Nanobody mutants against a DUF4242 domain-containing protein

The target was a DUF4242 domain-containing protein from Pseudomonadota.

Target sequence, possibly one domain of the protein: MNNYIVTHTFKSKEAKEAFAKAGEGISEEEQIQSMTGENAACQMSWETPGDSLTMFCYWKAKSPDDVNTMLADYNEFFEPHQFELTNEPIKFTA

Starting nanobody, numbered sequentially rather than by an antibody scheme: QVQLVESGGGLVQVGGSLRLSCVVSGSNFDLRPVGWYRQAPGKRREMVADINNRGDANYAGSVKGRFTISRDNAKKTSYLQMNNVKPEDTGVYYCRLLTMLNYWGQGTQVTVSS

All structures and binding outcomes here were computed, not measured.

1. Arginine 96 to serine in the binder gave what was likely a far poorer binder than the starting baseline. Arg96, in CDR3, had formed a salt bridge with Glu30 on a target helix. The mutant could not be placed reliably on the target, perhaps because short, neutral serine left that carboxylate without a partner.

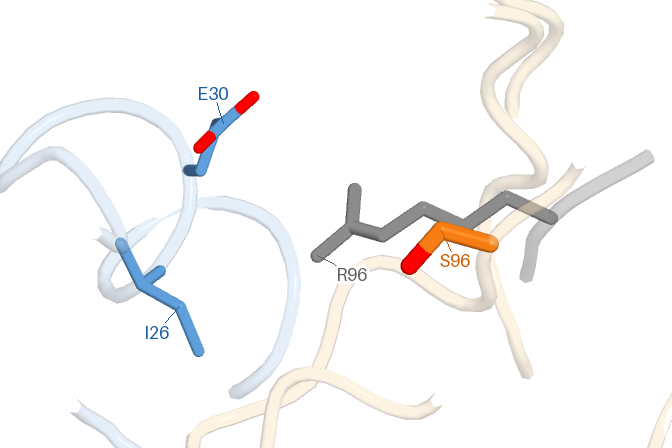
Arginine 96 to serine near target Ile26 and Glu30, with the old side chain gray, the new one orange and target residues blue. Only one of the repeated predictions is pictured each time, with dashes for its possible hydrogen bonds; a bond that most other predictions lack is treated as absent in the text.

2. Serine 27 to leucine was predicted to make the binder more potent than the baseline. This CDR1 position exchanged a hydrogen bond to target Asp73 for nonpolar contact with the same loop residue, while binder Asn28 lost its bond to the target's Thr69 backbone. These contacts did not readily explain the gain. The mutant became the baseline.

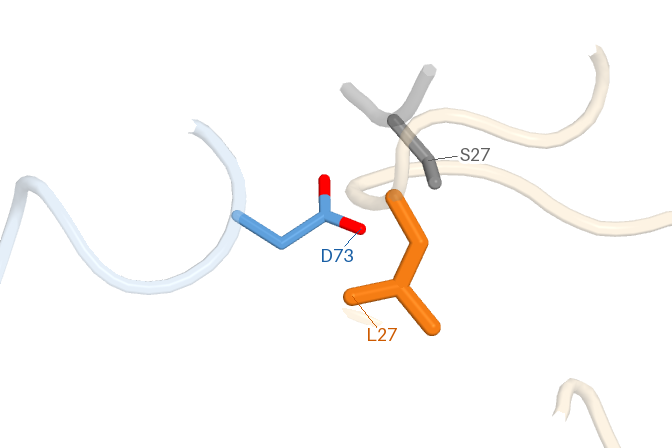
Serine 27 to leucine beside target Asp73.

3. When proline 33 to arginine, leucine 101 to isoleucine and tyrosine 103 to arginine entered the baseline, predicted binding declined. Unlike the proline, binder Arg33 engaged the target, hydrogen-bonding to its Gln33. Ile101 kept leucine's contacts with target Phe19, Tyr74 and Phe77 and added Ala22. Arg103 gave up tyrosine's contact with Ala22 to bond with the target's Asp73 backbone and pair with Glu76. Binder Asn28 and Leu31 lost contacts with target Asp73 and Met70, respectively, which may have offset the gains.

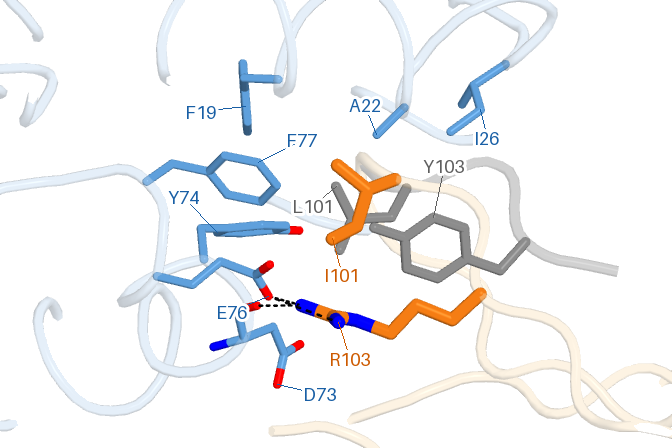
Leucine 101 to isoleucine and tyrosine 103 to arginine among target Phe19, Ala22, Asp73, Tyr74, Glu76 and Phe77.

4. Leucine 101 to tyrosine yielded a probably much weaker binder than the baseline. Leu101, in CDR3, had nestled among the target's Phe19, Tyr74 and Phe77 rings. No trustworthy complex emerged with tyrosine, whose rigid, hydroxyl-tipped ring may have been too large for this hydrophobic patch.

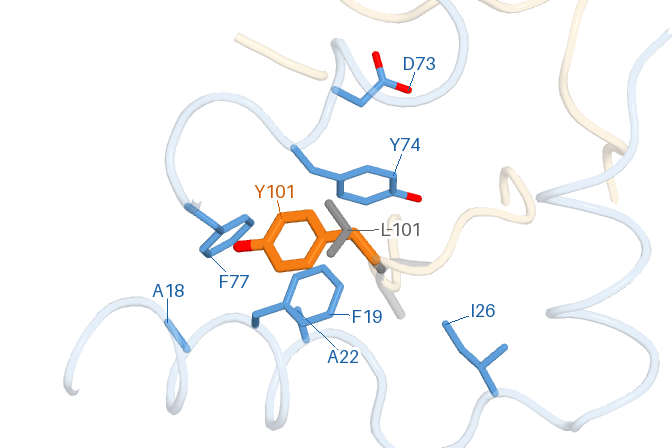
Leucine 101 to tyrosine near target Phe19, Ala22, Tyr74 and Phe77.

5. Leucine 31 to tyrosine with leucine 101 to threonine was expected to render the binder far less potent than the baseline. Leu31 had rested against target Met70, and Leu101 against the aromatic patch. The mutant's placement was uncertain. Added bulk at 31 or a small polar side chain at 101 could have been responsible.

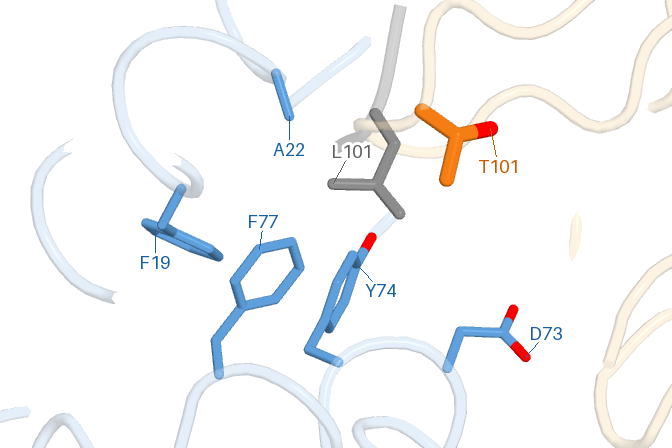
Leucine 101 to threonine near target Phe19, Tyr74 and Phe77.

6. With arginine 32 to glycine, leucine 101 to isoleucine and tyrosine 103 to arginine, modelled binding fell far below the baseline, and no dependable binding mode was found. Binder Arg32 had paired with target Asp73 and hydrogen-bonded to Tyr74 and the backbones of Ser34 and Met70. Glycine could supply none of these side-chain bonds. Their removal plausibly mattered, although the CDR3 positions facing the aromatic patch and Ala22 had changed too.

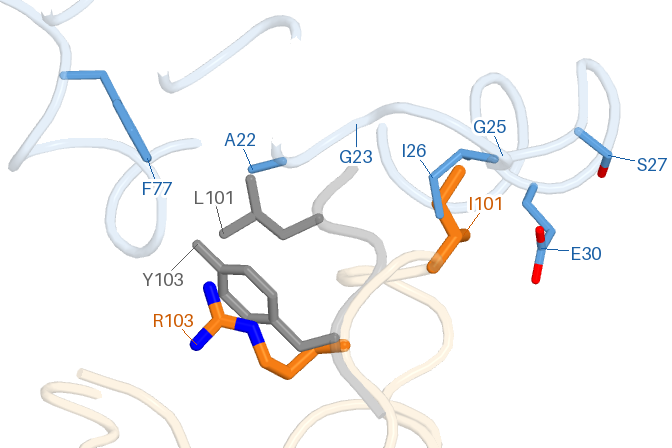
Leucine 101 to isoleucine and tyrosine 103 to arginine, overlaid on the earlier design's pose, near target Ala22, Ile26, Glu30 and Phe77.

7. Arginine 32 to glycine, proline 33 to arginine and leucine 101 to isoleucine produced a likely better binder than the baseline. The nanobody shifted on the target. Gly32 made no lasting contact, while Arg33 formed a salt bridge with target Glu30 as Arg96 lost its own. Ile101 kept the aromatic patch and added target Ala22 and Gly23. Binder Val2 and the Leu27 backbone engaged target Asp73, and Asn28 bonded to the target's Met70 backbone. Each replacement had appeared in a mutant predicted to be weaker, suggesting that the combination mattered. All three were carried forward.

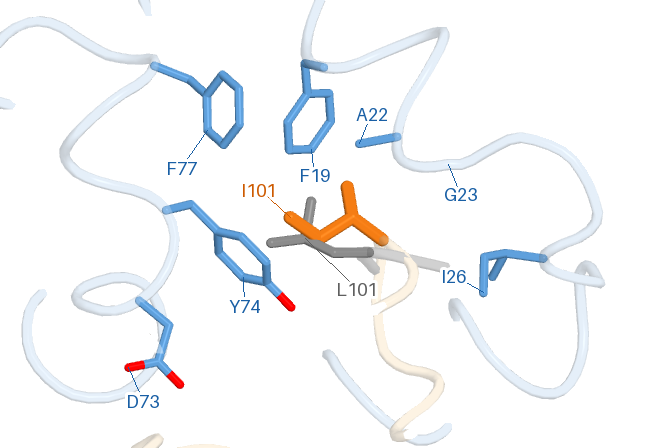
Leucine 101 to isoleucine among target Phe19, Ala22, Gly23, Tyr74 and Phe77.

8. Leucine 27 to asparagine with tyrosine 103 to arginine was predicted to raise potency above the baseline. Asn27 retained the main-chain bond to target Asp73 and added a hydrogen bond to the Thr69 backbone. Where Tyr103 had only grazed the target, Arg103 bonded to the Asp73 backbone and formed a salt bridge with Glu76. Binder Asn28 gained a further bond to Asp73, Gln1 reached target Glu76, and Leu31 reached target Gly37. Polar donors appeared to suit this acidic edge, though neither replacement was isolated. Both joined the baseline.

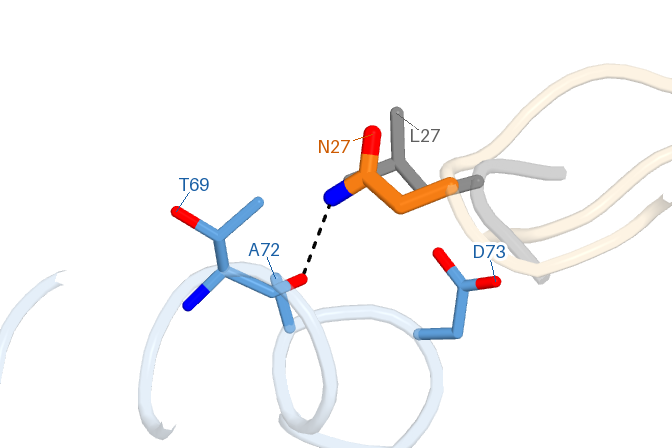
Leucine 27 to asparagine beside target Thr69, Ala72 and Asp73.

9. When asparagine 52 to serine, threonine 99 to methionine and arginine 103 to tyrosine were introduced, computed binding declined from the baseline. Position 52, in CDR2, stayed clear of the target. Met99 still touched target Ser34 but lacked threonine's hydrogen bond to Tyr74. Tyr103 gave up the links to target Asp73 and Glu76, and binder Asn28 also lost its bonds to Asp73. The thinner polar network was a plausible cause.

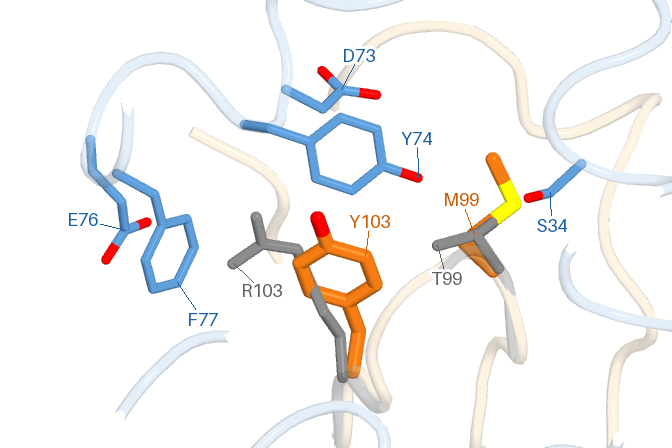
Threonine 99 to methionine and arginine 103 to tyrosine near target Ser34, Asp73, Tyr74 and Glu76.

10. Asparagine 28 to glutamine, leucine 31 to methionine and isoleucine 101 to leucine made a likely poorer binder than the baseline. The longer Gln28 reached target Ser34 and Tyr74 but lost asparagine's side-chain bond to Asp73. Met31 kept target Ser34 and lost Gly37, while Leu101 touched the same residues as isoleucine. Binder Met100 lost its backbone bond to target Ser34. The wider reach at 28 apparently did not make up for these losses.

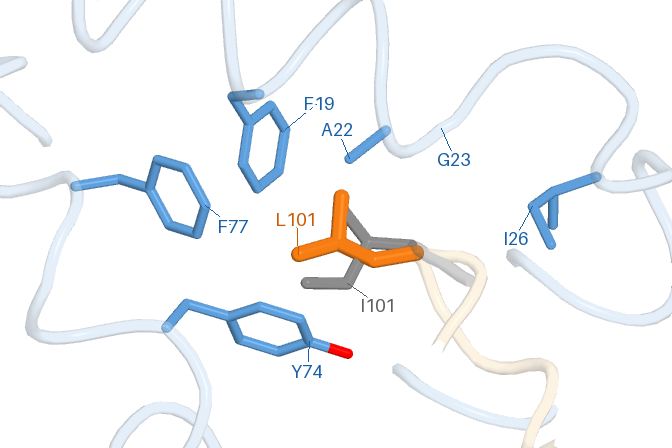
Isoleucine 101 to leucine among target Phe19, Ala22, Tyr74 and Phe77.

11. Asparagine 28 to lysine was expected to leave the binder much less potent than the baseline. Lys28 hydrogen-bonded to the target's Ser34 and Met70 backbones and lay against Asp73 and Tyr74, but asparagine's side-chain and main-chain bonds to Asp73 were gone. No salt bridge replaced them. A short amide seemed to fit here better than a long cation, despite the nearby acid.

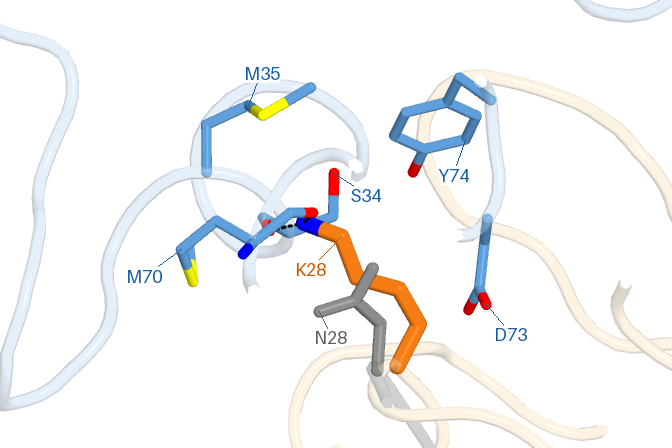
Asparagine 28 to lysine near target Ser34, Met70, Asp73 and Tyr74.

12. On introducing asparagine 27 to arginine and leucine 31 to glutamine, predicted binding dropped steeply from the baseline. Arg27 kept the main-chain bond to target Asp73 but not the bond to Thr69. Gln31 touched target Ser34 without reaching Gly37. Binder Asn28 lost its side-chain bond to Asp73, and Met100 lost contact with target Phe19, so the disturbance appeared to spread from CDR1 to CDR3.

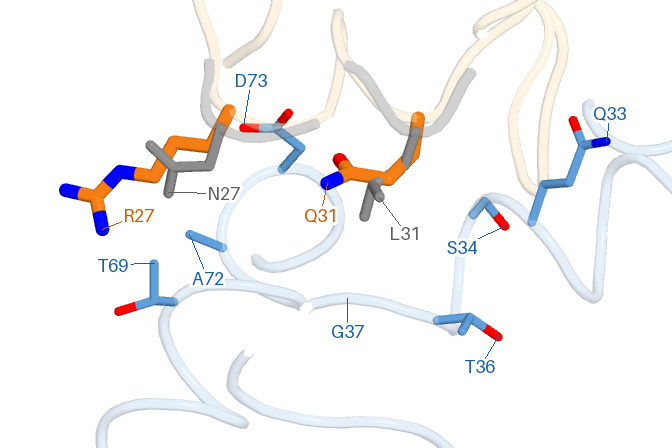
Asparagine 27 to arginine and leucine 31 to glutamine near target Ser34, Gly37, Thr69 and Asp73.

13. Leucine 31 to valine gave a binder that was probably weaker than the baseline. Leu31 had spanned target Ser34 and Gly37, where a helix gives way to a loop. The shorter valine touched only Ser34, and other contacts were unchanged. This suggested that leucine's reach to Gly37 was useful, consistent with the methionine and glutamine mutants that also lost it.

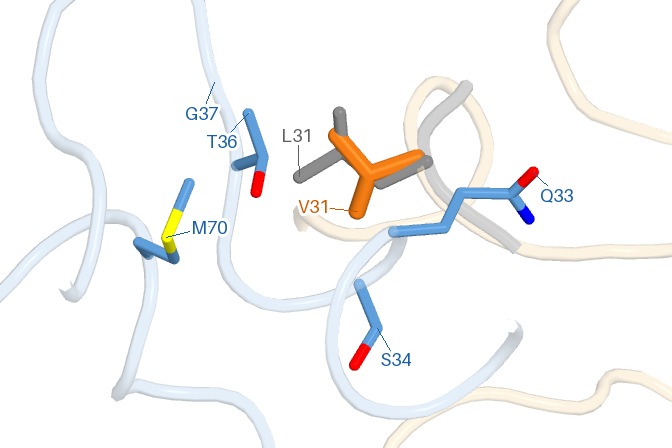
Leucine 31 to valine near target Ser34, Thr36 and Gly37.

14. Glycine 26 to histidine with arginine 54 to alanine was predicted to make the binder far less potent than the baseline. Gly26, in CDR1, had only brushed target Asp73. His26 lay against that residue and hydrogen-bonded to it, while binder Asn28 lost its own side-chain bond there. Ala54, in CDR2, gave up arginine's salt bridge with target Glu29. This mutant alone could not separate the two effects.

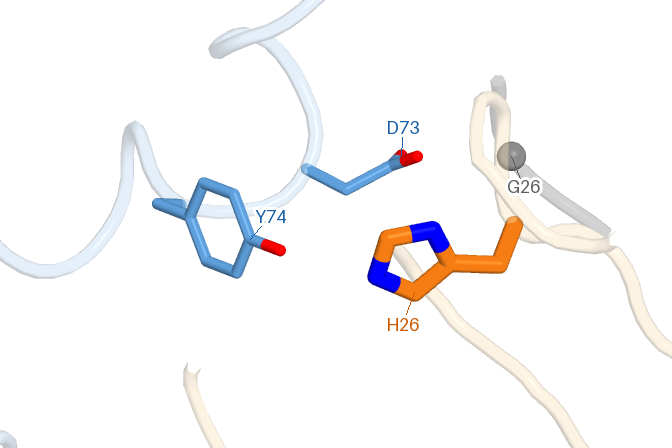
Glycine 26 to histidine beside target Asp73 and Tyr74.

15. When asparagine 28 to phenylalanine was placed in the baseline, modelled binding declined sharply. The ring lay against target Ala72 and Asp73, but the position's hydrogen bonds to Met70 and Asp73 all disappeared. Binder Leu31 also traded target Gly37 for Met70. As with lysine, the result suggested that added contact surface could not replace asparagine's bonding pattern.

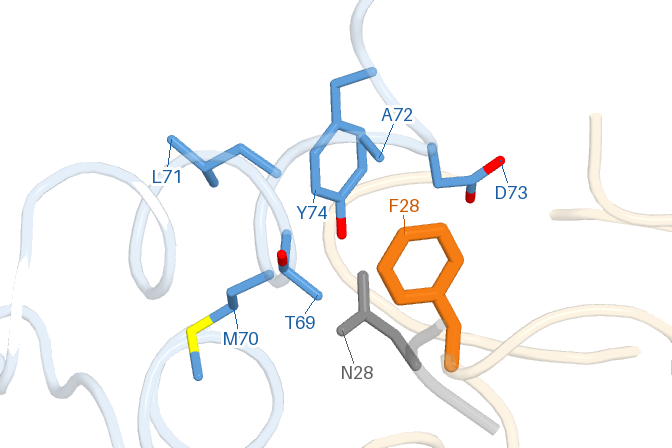
Asparagine 28 to phenylalanine near target Met70, Ala72 and Asp73.

16. Arginine 54 to tyrosine with asparagine 102 to lysine yielded a likely poorer binder than the baseline. Tyr54 lost the salt bridge with target Glu29 and only skimmed Gln33, which binder Asn53 no longer touched. Lys102, in CDR3, kept the main-chain bond with target Ala22 and the contacts with Glu24 and Ile26, but lost asparagine's side-chain bond to the Ala22 backbone. Either replacement could have contributed.

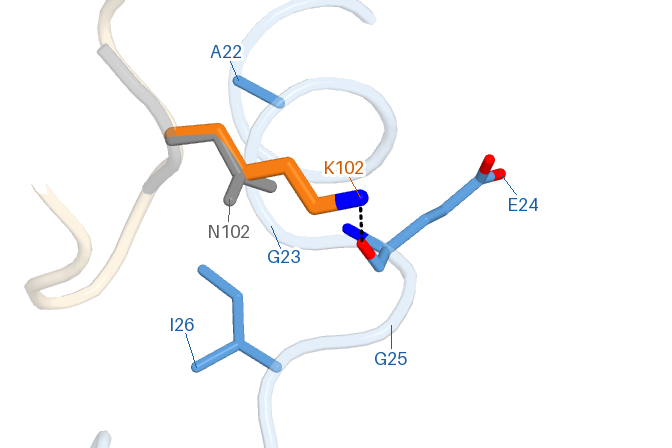
Asparagine 102 to lysine along target Ala22, Glu24 and Ile26.

17. Leucine 31 to methionine with threonine 99 to isoleucine was expected to reduce potency far below the baseline. Both original residues had touched target Ser34, and Thr99 had hydrogen-bonded to target Tyr74. The mutant could not be positioned with confidence. Met31 had still allowed a modelled complex in mutant 10, which cast some suspicion on isoleucine, a bulkier residue lacking threonine's hydroxyl.

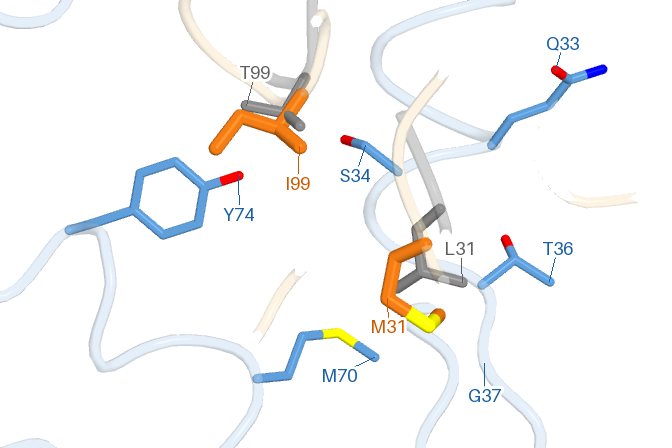
Leucine 31 to methionine and threonine 99 to isoleucine near target Ser34, Gly37 and Tyr74.

18. With arginine 54 to glutamate, predicted binding held about steady, and the baseline was retained. The salt bridge with target Glu29 vanished, as did binder Asn53's contact with target Gln33. Tolerance of a charge reversal suggested that this bridge contributed little. It also pointed toward His26 and Lys102 as the likelier causes of the declines in mutants 14 and 16.

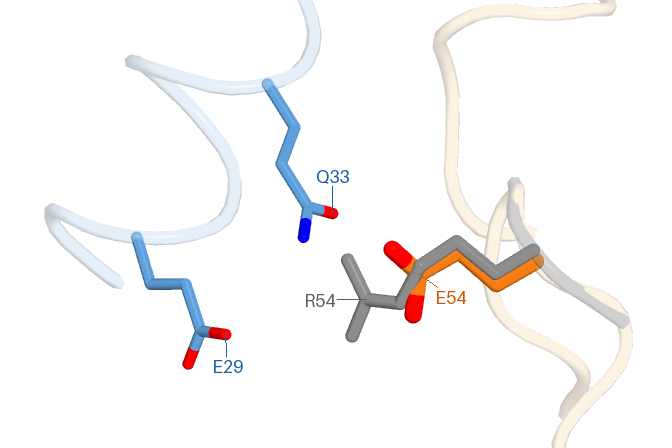
Arginine 54 to glutamate near target Glu29 and Gln33.

19. Glycine 26 to tryptophan produced what was likely a much poorer binder than the baseline. The indole pressed against target Asp73, which glycine had scarcely reached. Binder Asn27 lost its bond to the target's Thr69 backbone, Asn28 its side-chain bond to Asp73, and Gln1 its contact with Glu76. Like histidine, the ring may have crowded the loop or restricted a backbone shape that glycine allowed.

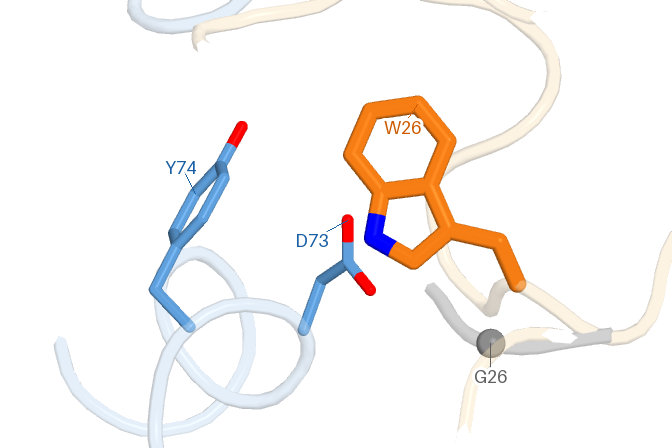
Glycine 26 to tryptophan beside target Asp73 and Tyr74.

Mutant 8 was the best design overall and was predicted to bind far better than the start, with a confidently modelled interface. It carried serine 27 to asparagine, arginine 32 to glycine, proline 33 to arginine, leucine 101 to isoleucine and tyrosine 103 to arginine.

Final sequence: QVQLVESGGGLVQVGGSLRLSCVVSGNNFDLGRVGWYRQAPGKRREMVADINNRGDANYAGSVKGRFTISRDNAKKTSYLQMNNVKPEDTGVYYCRLLTMINRWGQGTQVTVSS

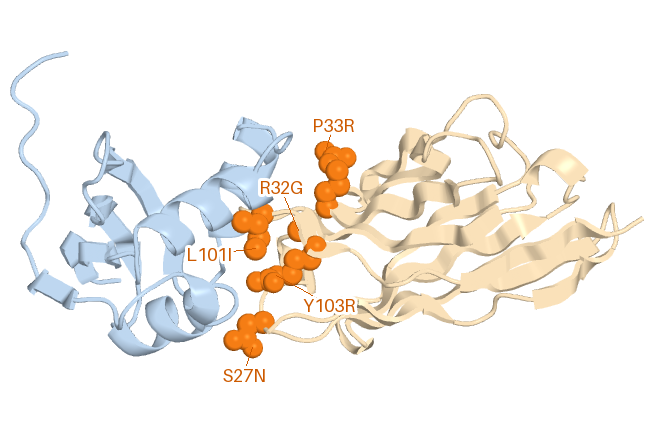
The whole final complex, with the target pale blue, the binder pale orange and side chains differing from the start as orange spheres.

The predictions favored a binder with a hydrophobic CDR3 tip surrounded by well-fitted polar contacts. Position 101 suited a branched aliphatic residue, isoleucine or leucine, against target Phe19, Ala22, Tyr74 and Phe77. Binder Met100, never varied, lay alongside it against target Phe19, Gln31, Met35 and Tyr74. The favored design flanked this tip with Thr99 bonded to target Tyr74, Asn102 bonded to the target's Ala22 and Glu24 backbones, and Arg103 paired with target Glu76, although none of those three was tested alone.

In CDR1, the predictions favored short amides at 27 and especially 28, bonding to target Asp73 and the Thr69 and Met70 backbones. They also favored glycine at 26 and leucine at 31. Target Glu30 appeared to need an arginine partner, supplied first by binder position 96 and later by 33 alongside Gly32, whereas the salt bridge to target Glu29 seemed dispensable. The models argued against rings at 26, long or aromatic side chains at 28, shortening 31 to valine, tyrosine at 101, and new contacts gained at the expense of the hydrogen bonds around target Asp73.